Nanobody substitutions at the surface of Immunity protein 50

Target, Immunity protein 50 from Streptomyces: MSWTSLLRNPEGITSVYQGNPPDLVGVQLHEVVLRTDGQTLTLRLDLARYPEQPPRKWAVQRFNTTQVEISFSGIKEIALEGFGTDIRADVSLTSENGVTLDVTSSEARIRAVADTVFISKLTAYANEV

Starting nanobody: EVQLVESGGGVVQPGGSLRLSCAASGFTISDYSMYWYRQAAGIERELIASISRNGFTLYVDSVKGRFTISRDNSENTMYLQMNSLRAEDTGLYYCTAGPDHVIRLRGEGGYDYWGQGTLVTVSS

Computed backbone of the complex, before any changes:
């Protein structure tokens, strides 16, 4: 089941990827932030695959990387295990009673339970290696 | 000059307690989220506890229930009370500050100031 089916606002990413968005396995997870004023958790990550038919505005700028901010509202619990700064992670979203987020990397794990999940930002850039 | 100075480290037996201090000068901690990290020999620095500007606290599971982070804005100082210490708590403890209203659980940036650390050794 695609993680995008859990989003409040799946239309943007679904349109960009022609109904076939990438999974969240082995993504470059740049940031995990908890906003204490609204109990919102936000992930900022690069998707594993750039779209084959990108929006025109992205194509003319020769971007090659899609970045999303995925926000979780109504945070009910957070658990942090281990440590590390490894940017690469597997991100799992499941729906059992609300939304459960599970972020795992080689040495660290973040687990959170929230009411809802949505994309708060969808953008692209040129990542030069 | 902007500085963060950690103190209160030392040698302690398992089950013992220590209280670490992080004294700030050159800026006011009341506008920041504050963090404690630790670094064991040969491994990466790990976040262990954080406290937001509003007093919201978060701990990694390995220290939850044993460590208490606190801040005293009038003294411009953050503290870490460490109880029931274990051998795996040995390491260099650092404090740092980041943007207000957020607690950064993972990621780069937002950390403008670091101290040199204070050493905690838990030996049997």
């Amino acid at each position: 089941m695609s993680w995008t089916s859990l989003l409040r606002n799946p239309e943007g990413i679904t349109s960009v990827y022609q109904g076939n968005p990438p999974d969240l396995v082995g993504v470059q997870l740049h940031e995990v932030v908890l906003r204490t004023d609204g109990q919102t958790l936000t992930l900022r990550l690069d998707l594993a695959r750039y779209p084959e038919q990108p929006p025109r505005k992205w194509a003319v700028q020769r971007f090659n990387t899609t970045q999303v901010e995925i926000s979780f509202s109504g945070i009910k619990e957070i658990a942090l295990e281990g440590f590390g700064t490894d940017i690469r992670a597997d991100v799992s979203l499941t729906s059992e009673n609300g939304v459960t987020l599970d972020v795992t990397s080689s040495e660290a794990r973040i687990r959170a339970v929230a009411d809802t999940v949505f994309i708060s930002k969808l953008t692209a850039y040129a990542n030069e290696v | 000059e902007v500085q963060l100075v950690e103190s209160g480290g030392g040698v302690v037996q398992p089950g013992g307690s220590l209280r670490l201090s992080c004294a700030a000068s050159g800026f006011t901690i009341s506008d920041y989220s504050m963090y404690w990290y630790r670094q064991a020999a040969g491994i990466e620095r790990e976040l262990i506890a954080s406290i937001s500007r509003n007093g919201f606290t978060l701990y990694v599971d390995s220290v939850k229930g044993r460590f208490t982070i606190s801040r005293d804005n009038s003294e411009n100082t953050m503290y870490l009370q460490m109880n029931s210490l274990r051998a795996e708590d040995t390491g260099l403890y650092y404090c740092t500050a980041g943007p207000d209203h957020v607690i950064r659980l993972r990621g780069e940036g937002g950390y403008d100031y670091w101290g040199q650390g204070t050493l905690v050794t838990v030996s049997s």

The site centres on two target strands, Q28 to L34 and I78 to E81, and their adjoining loops. The binder's CDR3 loop runs along the first, making backbone hydrogen bonds with target V32, L34 and T36, while binder R104 forms a salt bridge with target E31. CDR2 rests against target L34, T36 and L80, and the framework meets target L80 and F83.

All structures and outcomes here are computed predictions, with no affinity measurements behind them. Residues are numbered sequentially along each chain, not by an antibody scheme. Every swap is in the binder, and each candidate is built from and compared with the working design, the best so far.

V102→T + L105→V + R106→Y, all in CDR3, is predicted to be helpful and becomes the working design. Y106 keeps the arginine's contacts with target L29, V32 and D86, trades a hydrogen bond to target S105 for packing, and also reaches target G84 and I110. Binder G107 gains a backbone bond to target G84. V105 preserves the leucine's contacts, while T102 only grazes the strand. The ring's broader fit may explain the gain, though no swap is isolated.

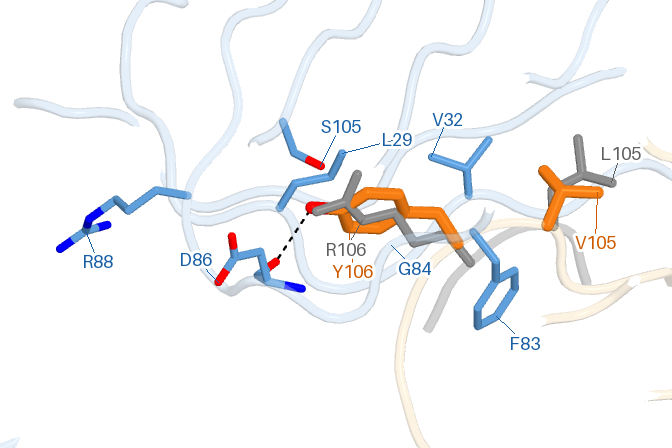
R106→Y and L105→V near target L29, V32, G84 and D86, with old side chains gray, new ones orange and target residues blue. Here and below, any dashes link polar atoms that lie close in one sampled model; the text follows the consensus of the predictions, so the two can differ.

S33→N + V105→Y + Y106→L sharply reduces predicted binding. The candidate has no reliable pose, so its new contacts are unknown. Binder S33, in CDR1, has little contact to lose. Tyrosine may crowd the space V105 occupies against target V32 and L80, and leucine at 106 lacks both ring and hydroxyl.

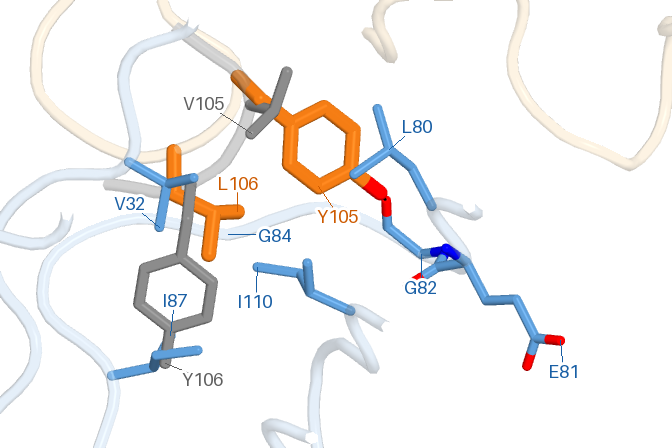
Y106→L and V105→Y beside target V32, L80, G84 and I87.

H101→N + T102→F + Y106→F is predicted to be harmful. N101 retains the backbone bond to target T36, and F102 lies against target V33. F106 still meets target L29 and V32 but loses the hydrogen bond to the target D86 backbone and the packing on target G84, S105 and I110. Binder G107 also releases target G84. The missing hydroxyl is one plausible contributor.

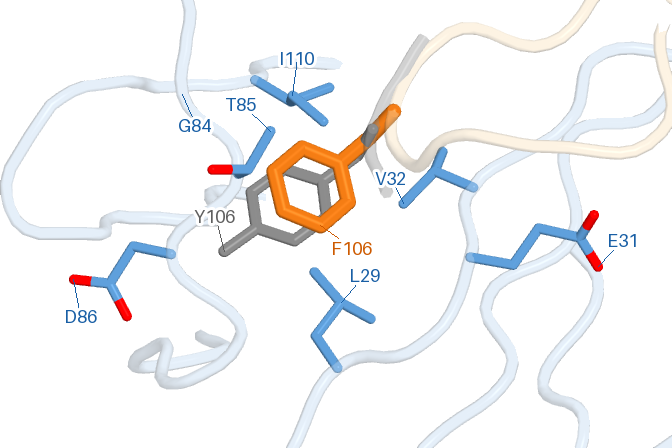
Y106→F among target L29, V32, G84 and D86.

With D100→N + T102→Y + Y106→I, predicted binding is greatly reduced. No dependable complex emerges. In the working design, D100 bonds to target T36 through its backbone, which asparagine could in principle also do. Branched isoleucine, however, probably cannot reproduce the span of Y106 from target V32 to D86, and the bulk added at 102 may also matter.

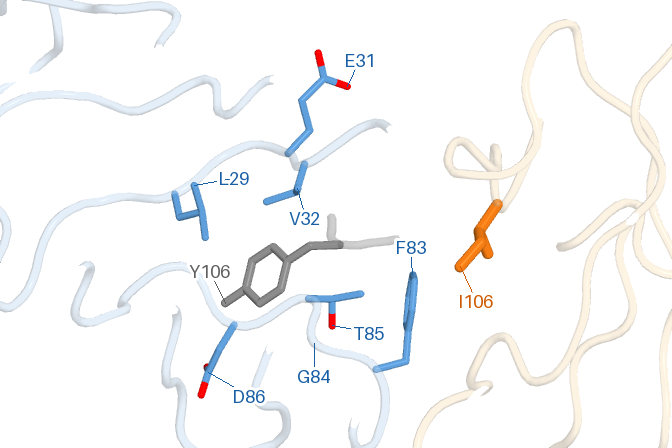
Y106→I laid onto the earlier pose, near target L29, V32 and D86.

D100→G + I103→L + G107→R is predicted to be very harmful, leaving the binder's placement unresolved. The three original CDR3 residues use their backbones to bond with target T36, L34 and G84, respectively. Adding one glycine, removing another and changing the branching at 103 could all alter the loop's preferred shape.

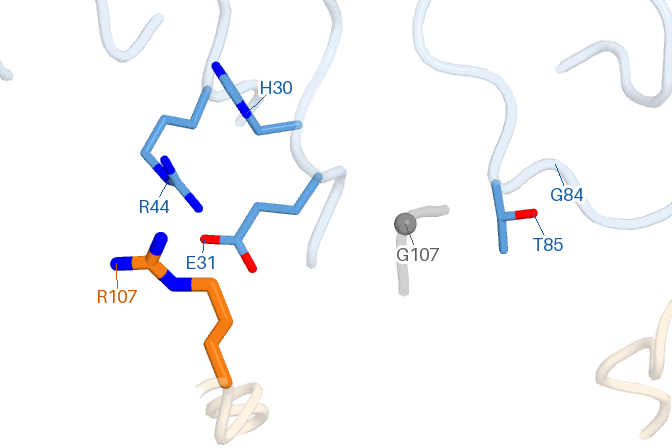
G107→R overlaid on the earlier pose, with target H30, E31, G84 and T85.

F56→N + G107→Y also reduces predicted binding severely, and its pose is uncertain. In CDR2, asparagine removes a ring that covers target L34, T36 and G38. Tyrosine adds bulk where binder G107 approaches the target G84 backbone. Either lost packing or crowding could be responsible.

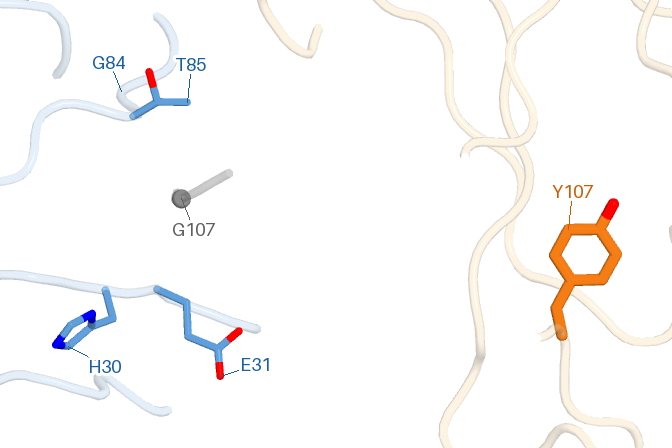
G107→Y placed on the earlier pose, beside target H30, E31, G84 and T85.

For Y106→R + E108→G, predicted binding falls far below that of the working design. No trustworthy pose remains. The swaps remove the tyrosine ring and the glutamate that leans on target T85. Arginine at 106 is compatible with the starting complex, so the glycine or the changed neighbours may share the blame.

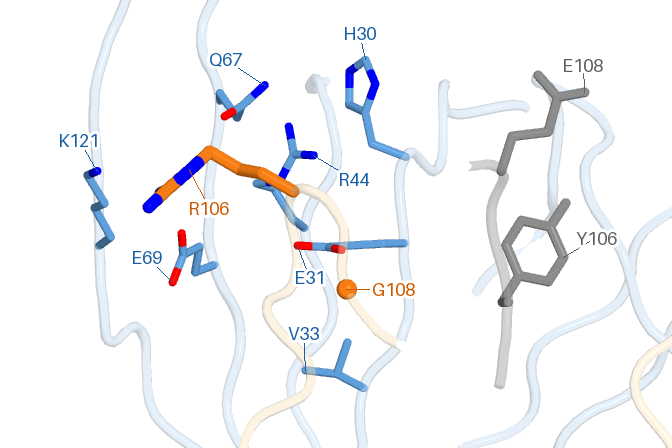
Y106→R and E108→G on the earlier pose, near target H30, E31, R44 and E69.

I103→Y + Y106→F is predicted to be strongly harmful, with no well-defined binding position. Binder I103 pairs with the backbone of target L34 and rests against target T36. Because an earlier candidate with F106 keeps its pose, the larger residue at 103 is a reasonable suspect, perhaps compounding the loss of the hydroxyl.

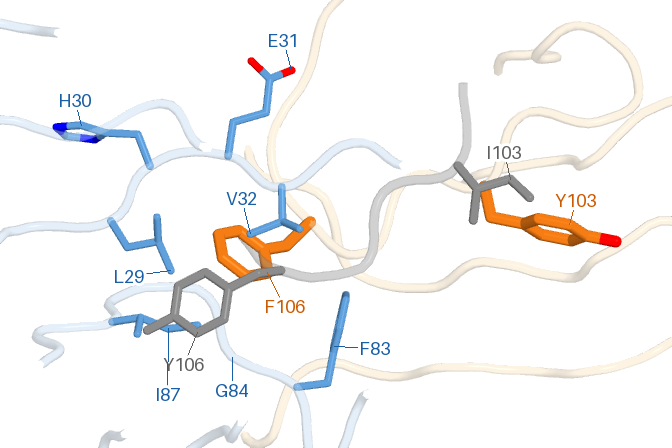
Y106→F and I103→Y with target L29, V32, F83 and I87.

S33→M + D100→Y + R104→W brings a large reduction in predicted binding. The new interface cannot be placed reliably. Tryptophan has no charge with which to replace the salt bridge from binder R104 to target E31, and the other swaps add bulk near target T36. Both effects may count.

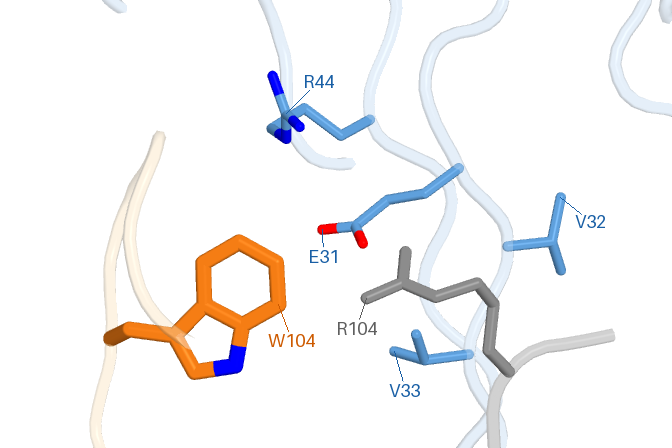
R104→W laid onto the earlier pose, by target E31, V32, V33 and R44.

The CDR2 swaps S52→L + F56→N + L58→W are predicted to be highly harmful and yield no convincing pose. The original residues fit against target L34, T36, G38 and L80. Enlarging two of them while making the third smaller and polar probably spoils that fit.

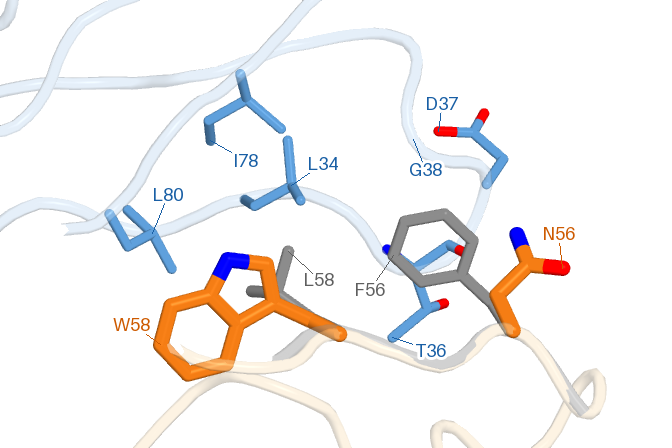
L58→W and F56→N on the earlier pose, over target L34, T36, G38 and L80.

D100→N + G107→S + E108→D reduces predicted binding. S107 bonds to target E31 in place of G84, and D108 leaves target T85 to bond with and pack against target H30. Meanwhile, N100 loses the bond to target T36, framework Y37 and L47 lose their packing on target F83, and framework E44 loses its bond to target T85. These losses appear to outweigh the new strand contacts.

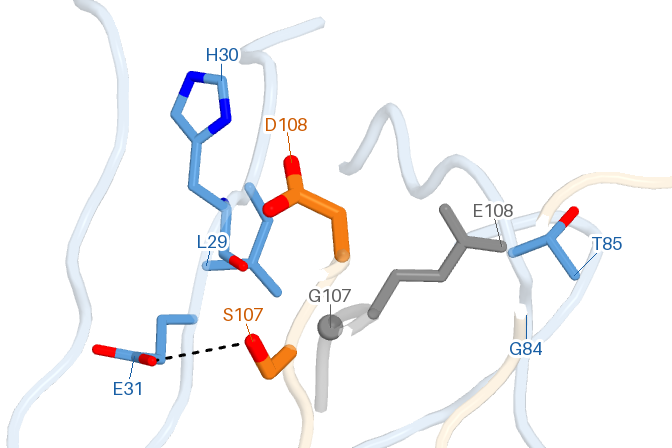
G107→S and E108→D near target H30, E31, G84 and T85.

D100→E + Y106→S + G107→E is predicted to be very harmful, and the complex has no settled arrangement. Serine keeps a hydroxyl at 106 but is probably too short to replace the tyrosine's contacts with target L29, V32 and D86. Glutamate at 107 adds bulk and negative charge near target E31, which may repel it.

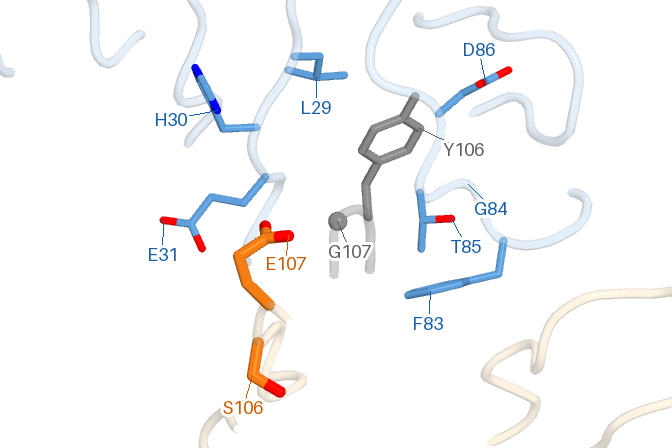
Y106→S and G107→E laid onto the earlier pose, near target L29, E31, G84 and D86.

With H101→D + G107→S, predicted binding is improved, and both swaps enter the working design. D101 exchanges a backbone bond to target T36 for packing, while S107 gives up the bond to target G84 and only brushes target H30 and E31. Binder Y106 leaves target I110 but bonds to the target L29 backbone and meets target H30. Binder Y37 and L47 again stop packing on target F83, but L47 now pairs with its backbone. The benefit may come from this reseating, and neither swap can be credited alone.

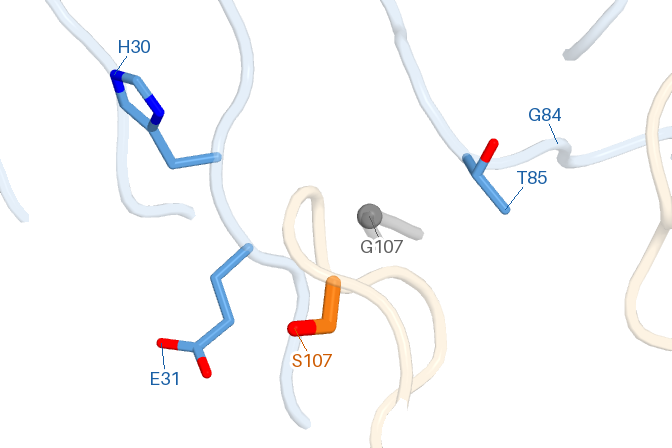
G107→S beside target H30, E31, G84 and T85.

T102→I + Y106→H greatly reduces predicted binding. I102 keeps the contact with target V33 and adds R35. H106 retains the backbone pairing with target V32 and bonds to target G84, but loses the tyrosine's hydrogen bonds to the backbones of target L29, T85 and I87, along with much of its packing. Binder L47 also lets go of target F83. The smaller ring seems unable to bridge the strand and the facing loop as fully.

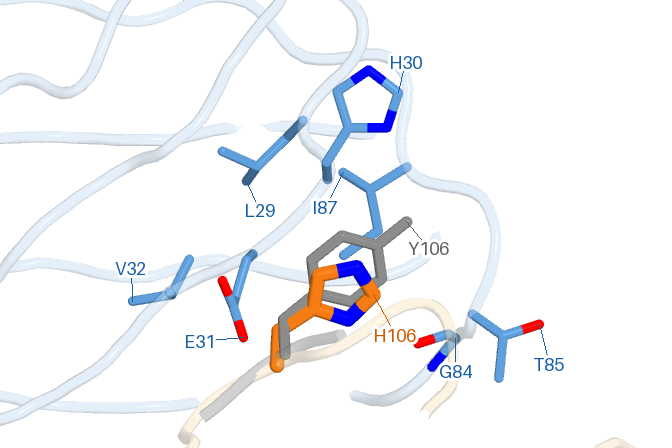
Y106→H among target L29, V32, G84, T85 and I87.

L58→D + Y59→H + T102→N is predicted to be strongly harmful and gives no reliable pose. Aspartate puts a charge where CDR2 leucine meets the nonpolar target L34 and L80, a likely mismatch. Binder Y59 only skims target L80, while asparagine at 102 may suit target V33 less well than threonine does.

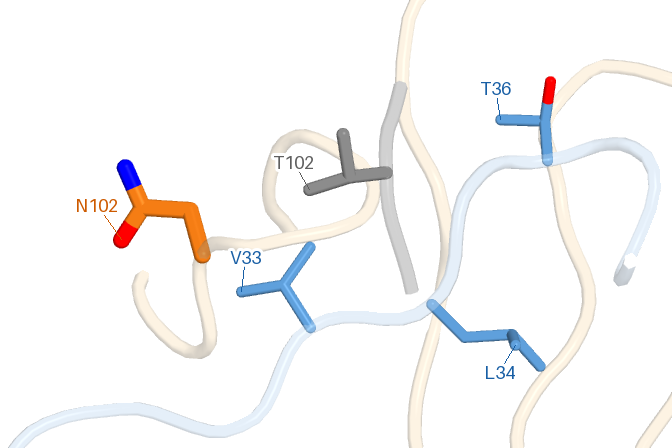
T102→N overlaid on the earlier pose, by target V33, L34 and T36.

For L58→N + Y106→A + S107→N, predicted binding is sharply reduced and the binder's position is unresolved. Alanine strips away the side chain lodged between target L29 to V32 and F83 to I87. Asparagine at 58 sets a polar group against target L34 and L80. Either seems more costly than changing the lightly engaged S107.

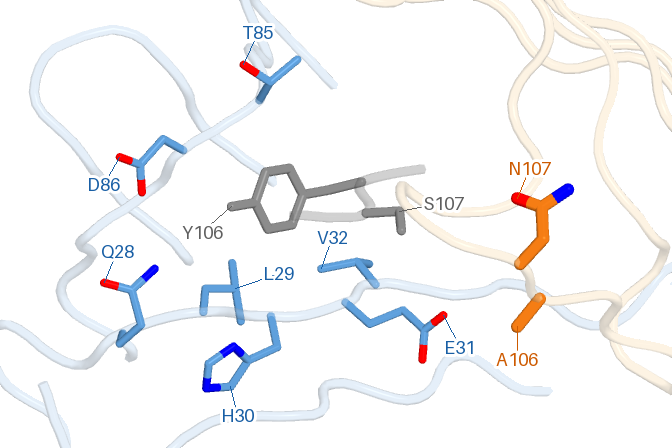
Y106→A and S107→N on the earlier pose, near target L29, H30, E31, V32 and T85.

T102→F + Y106→R + E108→G is predicted to be highly harmful, again without a dependable complex. Besides removing the tyrosine and adding bulk by target V33, it deletes the side chain of binder E108, which in this working design bonds with and rests against target H30. Glycine may also loosen the loop there.

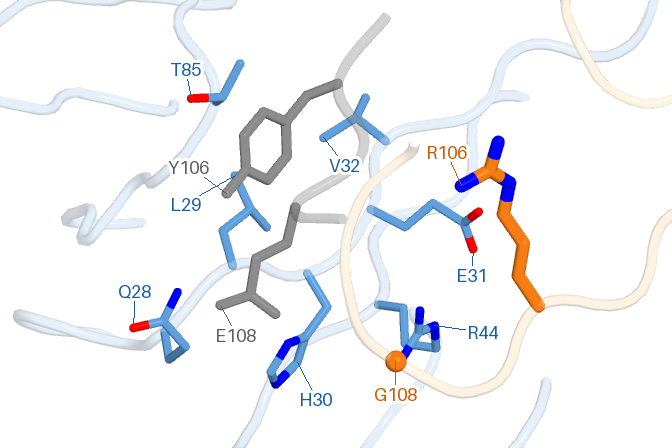
Y106→R and E108→G placed on the earlier pose, with target L29, H30, E31 and V32.

R53→K + E108→D + Y111→F greatly improves predicted binding, and all three swaps are carried forward. D108 keeps the glutamate's bonds and packing with target H30, but its charge no longer lies close to target D86. Framework E44 gains packing on target G84, and binder Y106 stops packing on target D86. Positions 53 and 111 make no lasting target contact before or after. Relief of charge repulsion is a plausible explanation, although indirect effects of the other swaps remain possible. E108→D also appears in an earlier candidate with reduced predicted binding, so any benefit seems to depend on its company.

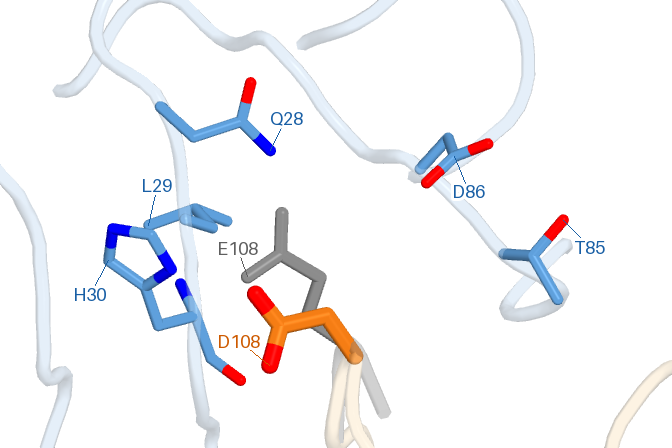
E108→D near target Q28, H30, T85 and D86.

This last candidate is the best overall, with predicted binding far above that of the start. It carries R53→K + H101→D + V102→T + L105→V + R106→Y + G107→S + E108→D + Y111→F.

Final nanobody: EVQLVESGGGVVQPGGSLRLSCAASGFTISDYSMYWYRQAAGIERELIASISKNGFTLYVDSVKGRFTISRDNSENTMYLQMNSLRAEDTGLYYCTAGPDDTIRVYSDGGFDYWGQGTLVTVSS

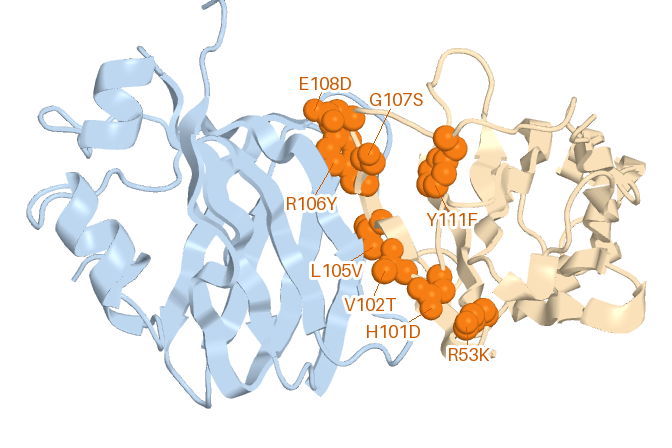
The whole final complex, with the target pale blue, the binder pale orange and side chains that differ from the start as orange spheres.

Against this target, the predictions favor a CDR3 that pairs its backbone with target L34, V32 and H30 through binder positions 103, 105, 106 and 108. Tyrosine is preferred at 106, where its ring and hydroxyl appear to bridge that strand and target F83 to I87. Around it, the favored design has compact branched residues at 102, 103 and 105, a positive charge at 104 for target E31, a small residue at 107, and a short acid at 108 that reaches target H30 while staying clear of target D86. Outside CDR3, it keeps a small S52, an aromatic F56 and a nonpolar L58, with framework L47 and D61 pairing with the backbones of target F83 and L80.

The predictions disfavor candidates that replace binder Y106, put aromatic bulk at 102 to 105, a large side chain at 107 or glycine at 108, or make 56 or 58 polar. Every candidate combines several swaps, so these preferences are inferences from recurring patterns.